# An antibody Fv against a DUF2188 domain-containing protein

A surface that mixes nonpolar and charged side chains poses a chemical problem: a binder must cover the former without stripping water from the latter, unless it supplies polar partners in return. The site studied here, formed by a helix and neighboring strands of a DUF2188 domain-containing protein from a Deltaproteobacteria bacterium, was such a surface. All structures and effects were obtained by computation, and none by experiment.

Target sequence: MPEIKARIFEGHKFMWDGKEYPDQEQALKALKAYQEQNFEAKLVEEEGIFHIYTRRLVKEVVVEGKS

Starting Fv: VH: QVQLPESGPRLVKPSETLSLTCSVSGESINLEDLYWTWIRQHPGKGLEWIGNIYYNGRTDYSPSLKTRLTISIDTSKNQFYLRLNSATAADTAVYYCARGVGSFSSRGPIYYGMDVWGQGTTVTVSS VL: DIVMTQSPLSLPVTPGEPASISCRSSQSFLKKKRKGLADWYLQKPGQSPQLLIYLTLLRASGVPDRFSGSGSGTYFTLKISRVEAEDVGVYYCMQSFNRTFTFGQGTKVEIK

Modelled complex:
């Protein structure tokens, strides 16, 4: 039964995506796909299974300038 | 915004202890998923990892420096420290502190890189 | 001890052209189900290092998409699809193994 799981990374709450990844290569591809979709994502390995925890990244439009 | 200024004496005499402080601002040092790092760079050379410390005081040290090295943390001051005993001219370098993120489990850590670095401080070991 | 070997050590580039840097680990990271992973750092002239790529594939926050990483195990590549003048500096790969970190010797990228 998939449950809502959360973990804290960098002081922010990340939510489990509900999937189990038995393969590091596939987990890394999923991690990259989340990043491309404006999520922050963290990979954890427990007992040979990879879990991905995500947080939606809220983007601000950056106007040109140095500061 | 997280900042990591390094501080300490810039001139150290041979055989004395090299001591540096990294002051963390903008974030608590007392977070389970973070690790705090010392790195140095000799003149004209590349980066050399010194060691890591975690919120709970656990350390991991470079094997080449381990016998002279102590890294410590004070969560109440939001600082971590480097001590390198018996300094020689070979310890002359720019010293950086840095922050990294990791996930820690029974299978061991996954390290996500060191994403925040201090500005670096030059330490010269000379008579 | 782990050695991370970068190639080339010096890389003169022309702005607008692609660039590629490789990094090879002396250690096979085949324990259990984990294969070796690498980070990439850039140190621009007069600056502290900055993280470009972590976990071999992922760009750090604020890193332009012209930077990409690939590889697995013991061989890793950083690519810049179109070099810009601000990309000059020394590039370092880094790998963790048994809770210790090892940097490559660096690749100096400069404008020809």
């Amino acid at each position: 039964m998939p449950e809502i799981k959360a973990r804290i990374f960098e002081g922010h709450k990340f939510m489990w995506d509900g999937k189990e990844y038995p393969d590091q290569e596939q987990a890394l591809k999923a991690l990259k796909a989340y990043q491309e979709q404006n999520f922050e994502a963290k990979l954890v390995e427990e007992e040979g299974i990879f879990h991905i925890y995500t947080r939606r990244l809220v983007k601000e439009v950056v106007v040109e300038g140095k500061s | 915004q997280v900042q990591l200024p390094e501080s300490g004496p810039r001139l150290v005499k041979p055989s004395e202890t090299l001591s540096l402080t990294c002051s963390v601002s903008g974030e608590s040092i007392n977070l389970e998923d973070l690790y705090w790092t010392w790195i140095r760079q000799h003149p004209g050379k590349g980066l050399e990892w010194i060691g890591n410390i975690y919120y709970n005081g656990r350390t991991d040290y470079s094997p080449s420096l381990k016998t002279r090295l102590t890294i410590s943390i004070d969560t109440s001051k939001n600082q971590f420290y480097l001590r390198l005993n018996s300094a020689t001219a070979a310890d002359t370098a720019v010293y950086y502190c840095a922050r990294g993120v990791g996930s820690f489990s029974s299978r061991g850590p996954i390290y996500y890189g060191m994403d925040v670095w201090g500005q670096g401080t030059t330490v010269t070991v000379s008579s | 001890d782990i050695v991370m070997t970068q190639s080339p050590l010096s890389l003169p580039v022309t702005p607008g052209e692609p660039a590629s840097i490789s990094c090879r680990s002396s250690q096979s990271f085949l324990k259990k189900k984990r294969k070796g992973l690498a980070d990439w750092y850039l140190q621009k002239p007069g600056q502290s290092p900055q993280l470009l790529i972590y976990l071999t594939l992922l760009r750090a926050s604020g890193v332009p998409d012209r930077f990409s990483g690939s590889g697995s195990g013991t061989y890793f590549t950083l690519k810049i699809s179109r070099v810009e003048a601000e990309d000059v500096g020394v590039y370092y790969c880094m790998q963790s193994f048994n809770r210790t970190f090892t940097f490559g010797q660096g690749t100096k990228v400069e404008i020809k």

Numbering is sequential along each chain. Binder residues are marked VH or VL, and unmarked residues belong to the target. Each variant was built on and compared with the baseline, the best design at that point.

## The helical face and the strands

The first variant combined VH R99P and VL L55G. VH Arg99 had formed a salt bridge with Glu10, while VL Leu55 had rested against Leu28 of the helix. Predicted affinity fell far below the baseline. The complex could not be modelled with confidence, so the lost charge, the lost packing and the altered backbone flexibility all remained possible causes.

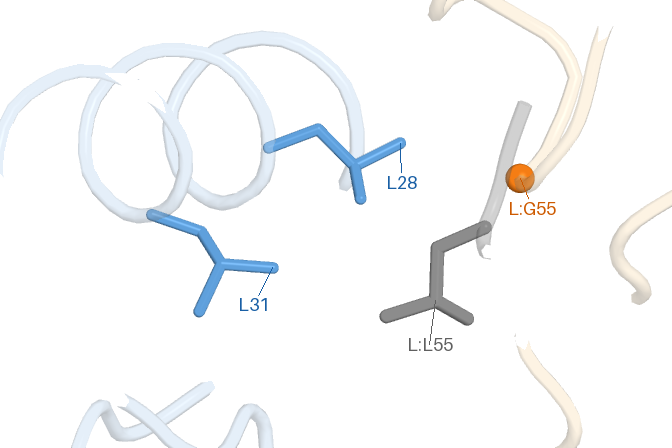
VL L55G near Leu28 and Leu31, with the old side chain gray, the new one orange and target residues blue. Throughout, dashed lines are the polar contacts of just the one model drawn; the text follows the consensus of the predictions, so the two can differ.

VH Y112W was next paired with VL L55P. VH Tyr112 had lain against Lys42 and hydrogen-bonded to the Leu43 backbone, and VL Leu55 had covered Leu28. The model indicated severely impaired binding. The tryptophan contacted Leu31, Lys42 and Leu43 without that hydrogen bond, and the proline only grazed Leu28. Either loss could have been responsible.

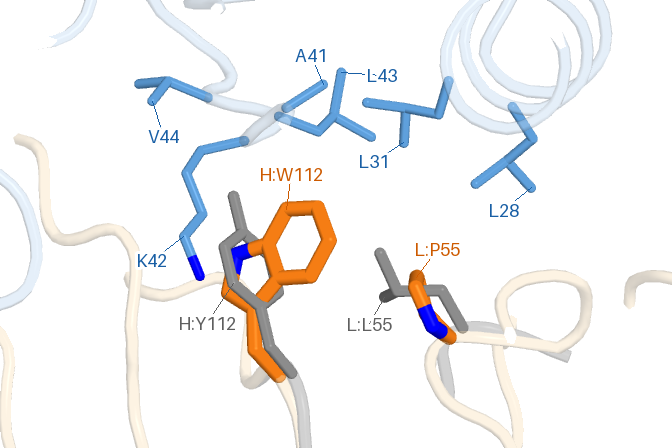
VH Y112W and VL L55P with Leu28, Leu31 and Ala41 to Val44.

VH S105K and VH Y112L replaced two residues that had bonded to the target backbone, at Glu45 and Leu43 respectively. This binder was predicted to perform like the baseline and was not kept. The lysine brushed Arg7, the leucine retained only the Lys42 contact, and VH Ser103 also lost its bond to Leu43. Neighbors may have compensated, since VH Ser106 took over the Glu45 backbone and VH Ile110 reached Glu45 and Phe50.

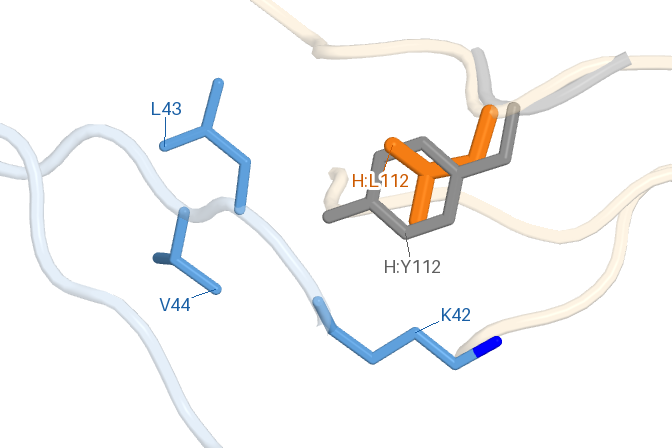
VH Y112L beside Lys42, Leu43 and Val44.

Another variant joined VH D33R to VH Y112W. VH Asp33 had contacted Phe9 and bonded to the Glu10 backbone, as VH Tyr112 had to that of Leu43. Computed affinity decreased sharply. The arginine scarcely reached Glu10, which lost its contacts with VH Arg99 and VH Val101, while the tryptophan touched Lys42 and Leu43 but again made no hydrogen bond. An opposite charge near Glu10 had not ensured a salt bridge.

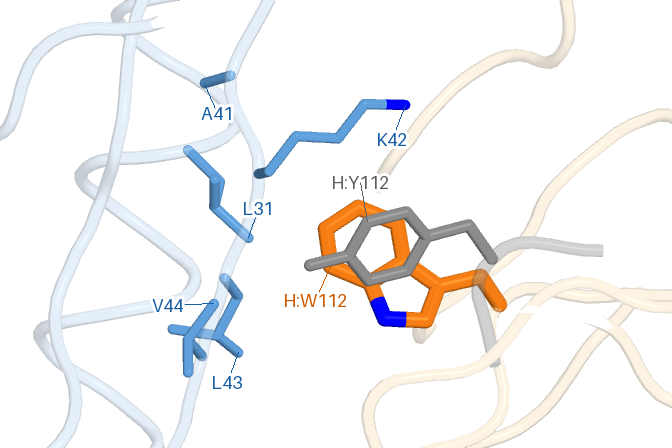
VH Y112W with Leu31 and Ala41 to Val44.

VL Y54F removed the hydroxyl from a framework tyrosine in marginal contact with Gln35. Modelled binding was essentially unaltered, and the baseline stood. The phenylalanine made the same faint contact, suggesting that the hydroxyl contributed little.

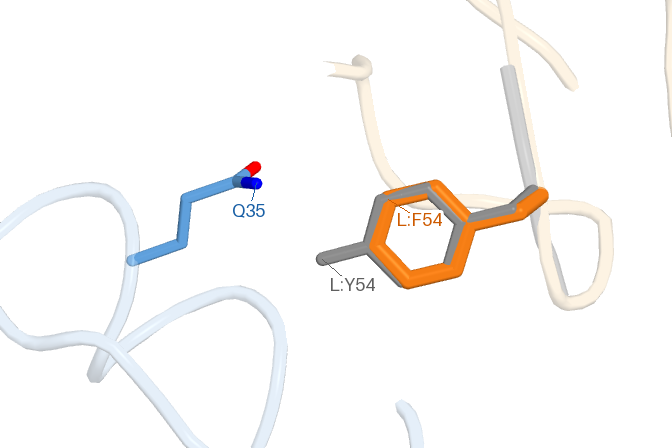
VL Y54F beside Gln35.

VL L55E introduced a carboxylate where leucine had met Leu28. The resulting binder was predicted to underperform the baseline by a wide margin. The glutamate still touched Leu28, but the pose shifted and VH Ser103 lost its bond to the Leu43 backbone. Desolvating a charge against a nonpolar patch was the likely cost, consistent with the poor results of the paired variants bearing glycine or proline here.

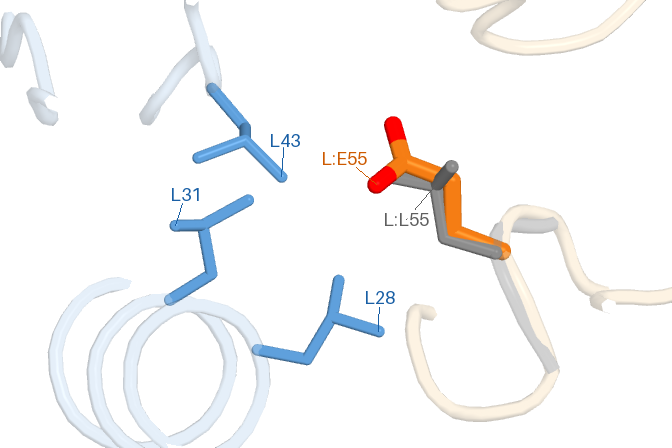
VL L55E with Leu28, Leu31 and Leu43.

## The VH loops and their VL neighbors

VH G108S and VL G36I replaced two glycines, neither in steady contact with the target. Predicted affinity increased, and this variant became the baseline. VH Ser108 settled against Glu45, whereas VL Ile36 made no stable contact. VH Ser105 switched from the Glu45 backbone to Arg7, VH Ser106 took its place, and VH Ser103 released Leu43. The new contact or reduced loop flexibility might have helped, but the two changes could not be separated here.

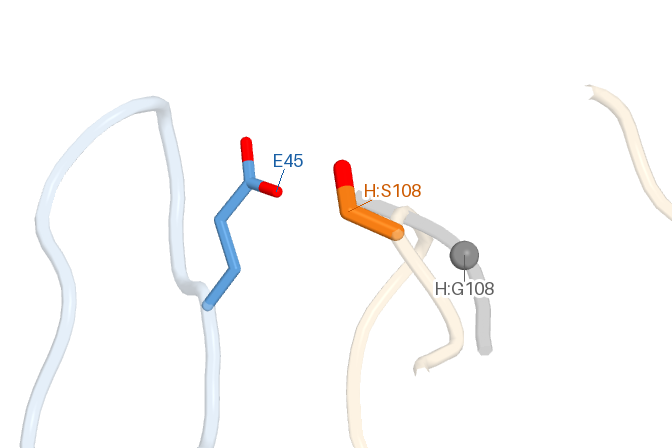
VH G108S beside Glu45.

VH S103D was combined with VL L57Q. VH Ser103 had by then only skimmed Phe9, Leu43 and Val44, while VL Leu57 had packed against Leu28 and bonded to Lys32 through its own backbone. The model indicated impaired binding, and both changes were dropped. The aspartate formed a salt bridge with Arg7 and touched Val44, and the glutamine bonded to the Leu28 backbone and lay against Lys32. These gains may not have repaid the cost of placing polar groups on nonpolar surfaces.

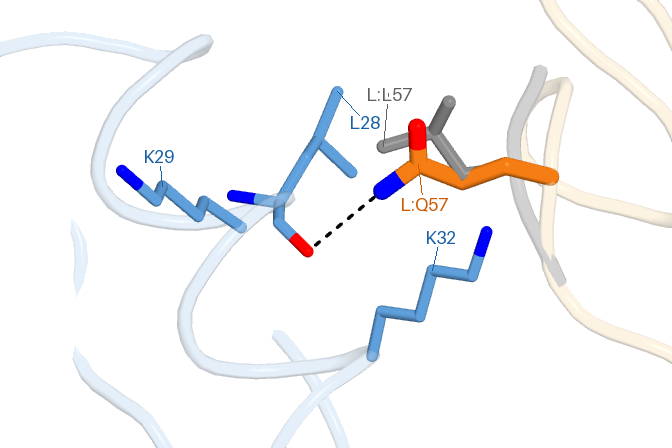
VL L57Q with Leu28, Lys29 and Lys32.

VH D33Y and VH R99I altered the aspartate that engaged Phe9 and the Glu10 backbone, and the arginine that now lightly touched Glu10. This binder was predicted to fall far short of the baseline. The tyrosine lay against Glu10 without a hydrogen bond, and the isoleucine made no lasting contact. Glu10 had probably been deprived of useful polar partners.

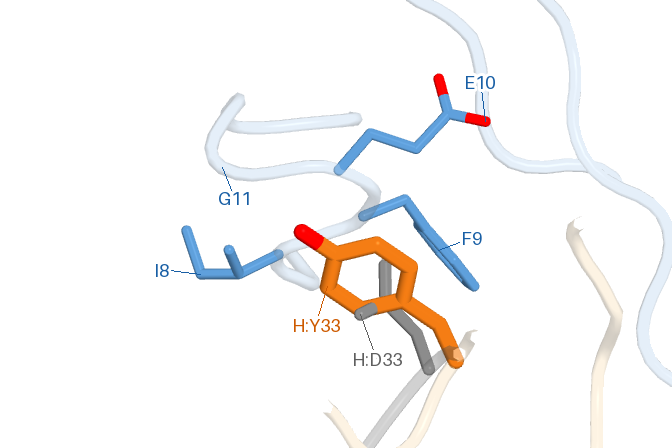
VH D33Y with Ile8, Phe9, Glu10 and Gly11.

VH S103T and VH S105G changed the serine that skimmed Phe9, Leu43 and Val44 and the serine bonded to Arg7. Computed affinity roughly matched the baseline, which was retained. The threonine packed against all three nonpolar residues and restored the Leu43 backbone bond, but the glycine gave up Arg7. Gain and loss may have cancelled.

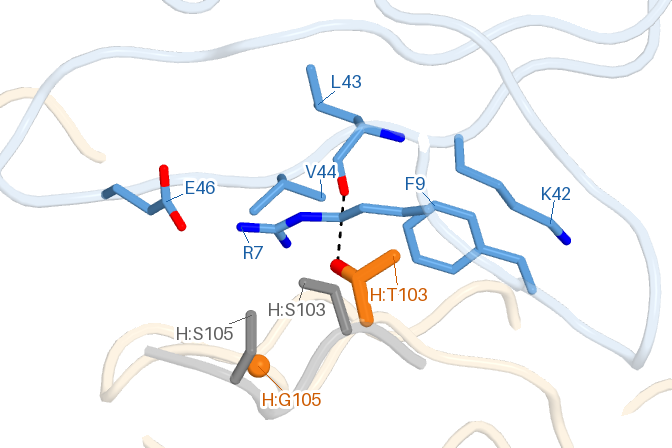
VH S103T and VH S105G with Arg7, Phe9, Lys42 to Val44 and Glu46.

VH N56D added a charge at a CDR-H2 position with no regular target contact. Modelled binding was about the same, and the change was set aside. The aspartate also stayed clear of the target. VH Ser105 and VH Ser106 lost their bonds to Arg7 and Glu45, suggesting that these were dispensable.

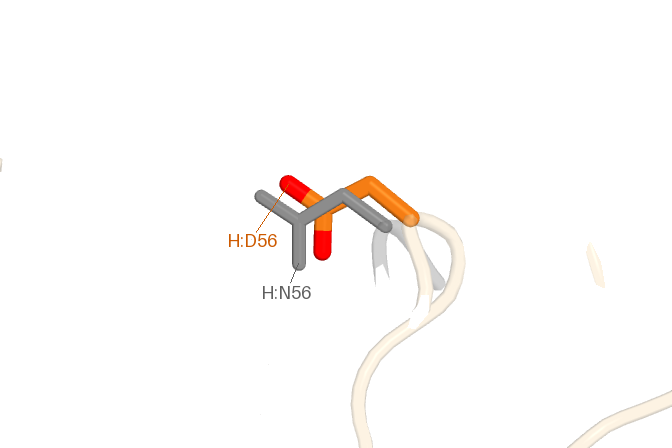
VH N56D, with no target residue near enough to be drawn.

VH Y112H placed a smaller ring where tyrosine had contacted Lys42 and bonded to the Leu43 backbone. The binder bearing it was predicted to outperform the baseline and replaced it. Histidine kept both interactions and added packing against Leu43. VH Val101 also reached Lys42, VH Ser108 bonded to Glu45, and VL Arg34 met Phe50. The compact imidazole probably allowed a closer fit while preserving the hydrogen bond that leucine and tryptophan had lacked.

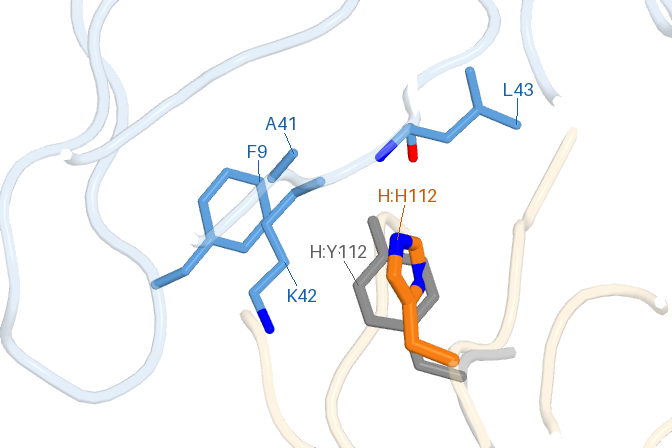
VH Y112H with Phe9, Ala41, Lys42 and Leu43.

## CDR-L2 and CDR-H3

VL R59L removed a positive charge lying near Lys32, from a residue whose backbone bonded to Gln35. Predicted affinity stayed level with the baseline, so the arginine remained. Leucine preserved the bond, which needs no particular side chain, and the repulsion it relieved had presumably been weak.

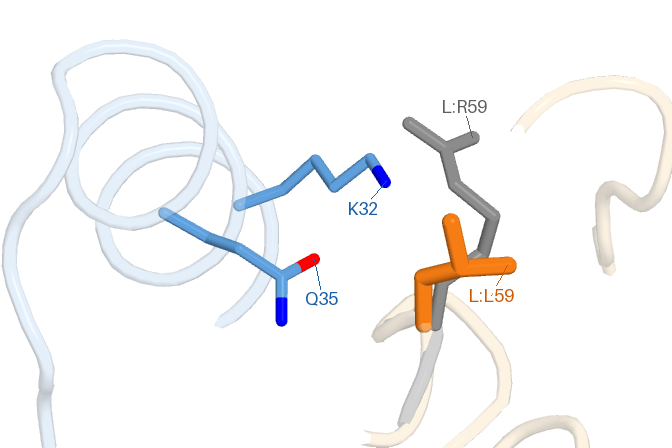
VL R59L beside Lys32 and Gln35.

VH S108G and VH H112Y restored two starting residues, replacing the serine bonded to Glu45 and the histidine that contacted Lys42 and Leu43. The model indicated greatly impaired binding. The glycine left Glu45, the tyrosine kept its backbone bond but lost the Leu43 packing, and the neighbors' contacts with Lys42 and Phe50 disappeared. VL G36I, the only change remaining, thus appeared insufficient to sustain the gains.

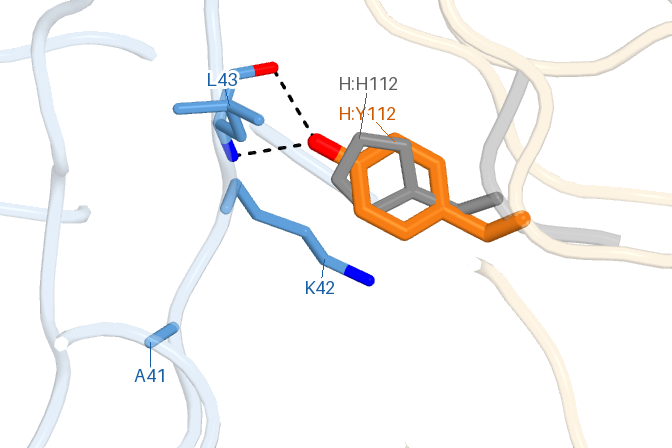
VH H112Y with Ala41, Lys42 and Leu43.

VL Y54F was examined again, the tyrosine now being hydrogen-bonded to Gln35. The variant was predicted to perform like the baseline and was not adopted. Phenylalanine lost the contact, and the backbone bond from VL Leu57 to Lys32 also lapsed. Water may have replaced these partners at little cost.

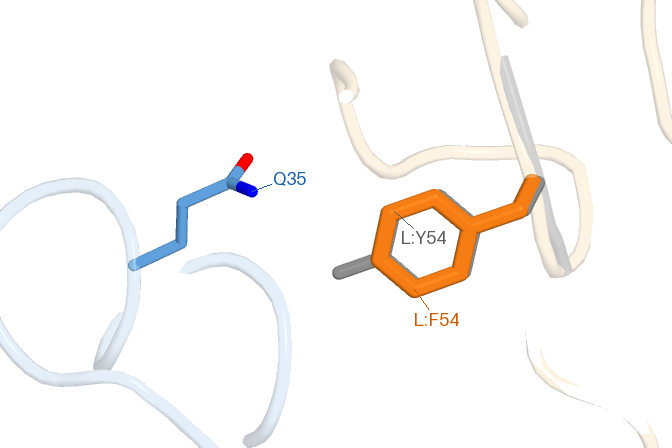
VL Y54F and Gln35.

VH G102A was paired with VL L58M. The glycine had grazed Phe9, and the leucine had packed against Leu31, Lys32 and Gln35. Computed affinity increased, and both changes were carried forward. Each new residue kept its predecessor's contacts, while VH Ser103 closed on Phe9, VH Ser105 regained the Glu45 backbone and VH Ser108 lost its bond to Glu45. The contacts did not clearly explain the gain, though a stiffer loop or the more adaptable methionine could have contributed.

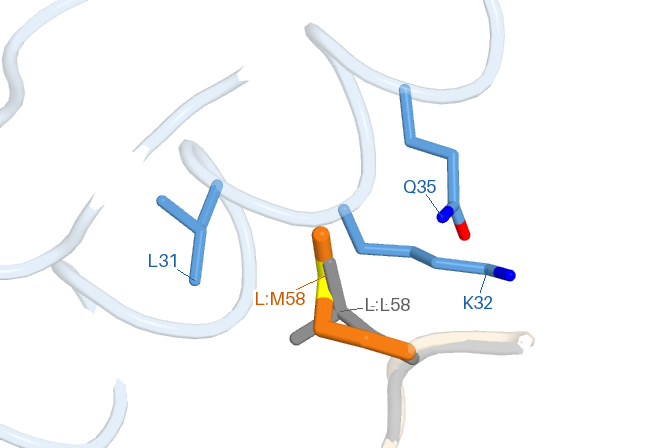
VL L58M with Leu31, Lys32 and Gln35.

## The interface as a whole

That last variant was the best overall, carrying VH G102A, G108S and Y112H with VL G36I and L58M. Its interface was modelled confidently, and its predicted binding far exceeded that of the starting Fv.

Final Fv: VH: QVQLPESGPRLVKPSETLSLTCSVSGESINLEDLYWTWIRQHPGKGLEWIGNIYYNGRTDYSPSLKTRLTISIDTSKNQFYLRLNSATAADTAVYYCARGVASFSSRSPIYHGMDVWGQGTTVTVSS VL: DIVMTQSPLSLPVTPGEPASISCRSSQSFLKKKRKILADWYLQKPGQSPQLLIYLTLMRASGVPDRFSGSGSGTYFTLKISRVEAEDVGVYYCMQSFNRTFTFGQGTKVEIK

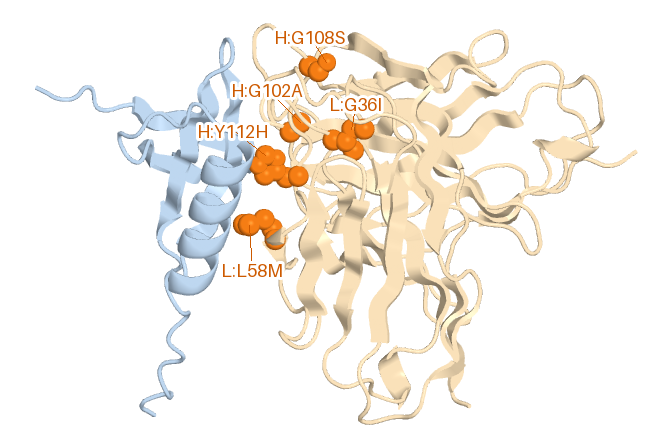
The final complex, with the target pale blue, the binder pale orange and side chains differing from the start as orange spheres.

On the helix, the predictions favored nonpolar side chains over Leu28 and Leu31: leucine at VL 55 and 57, and methionine at VL 58, the last supported only by a paired change. Along the strand from Lys42 to Glu45, they favored close packing with backbone hydrogen bonds, most clearly through histidine at VH 112, alongside small residues at VH 102, 103 and 108. At Phe9 and Glu10, they favored retaining VH Asp33 and VH Arg99. VH Ile110 and VL Arg34 covered Glu45 and Phe50, the arginine through a salt bridge to Glu45 as well, although neither was varied.

The predictions argued most directly against an acidic residue at VL 55. Glycine or proline there, tryptophan at VH 112, bulky residues at VH 33, loss of VH Arg99, aspartate at VH 103 and glutamine at VL 57 were also disfavored, though only in combinations. The changes at VH 56, VL 54 and VL 59 made little predicted difference.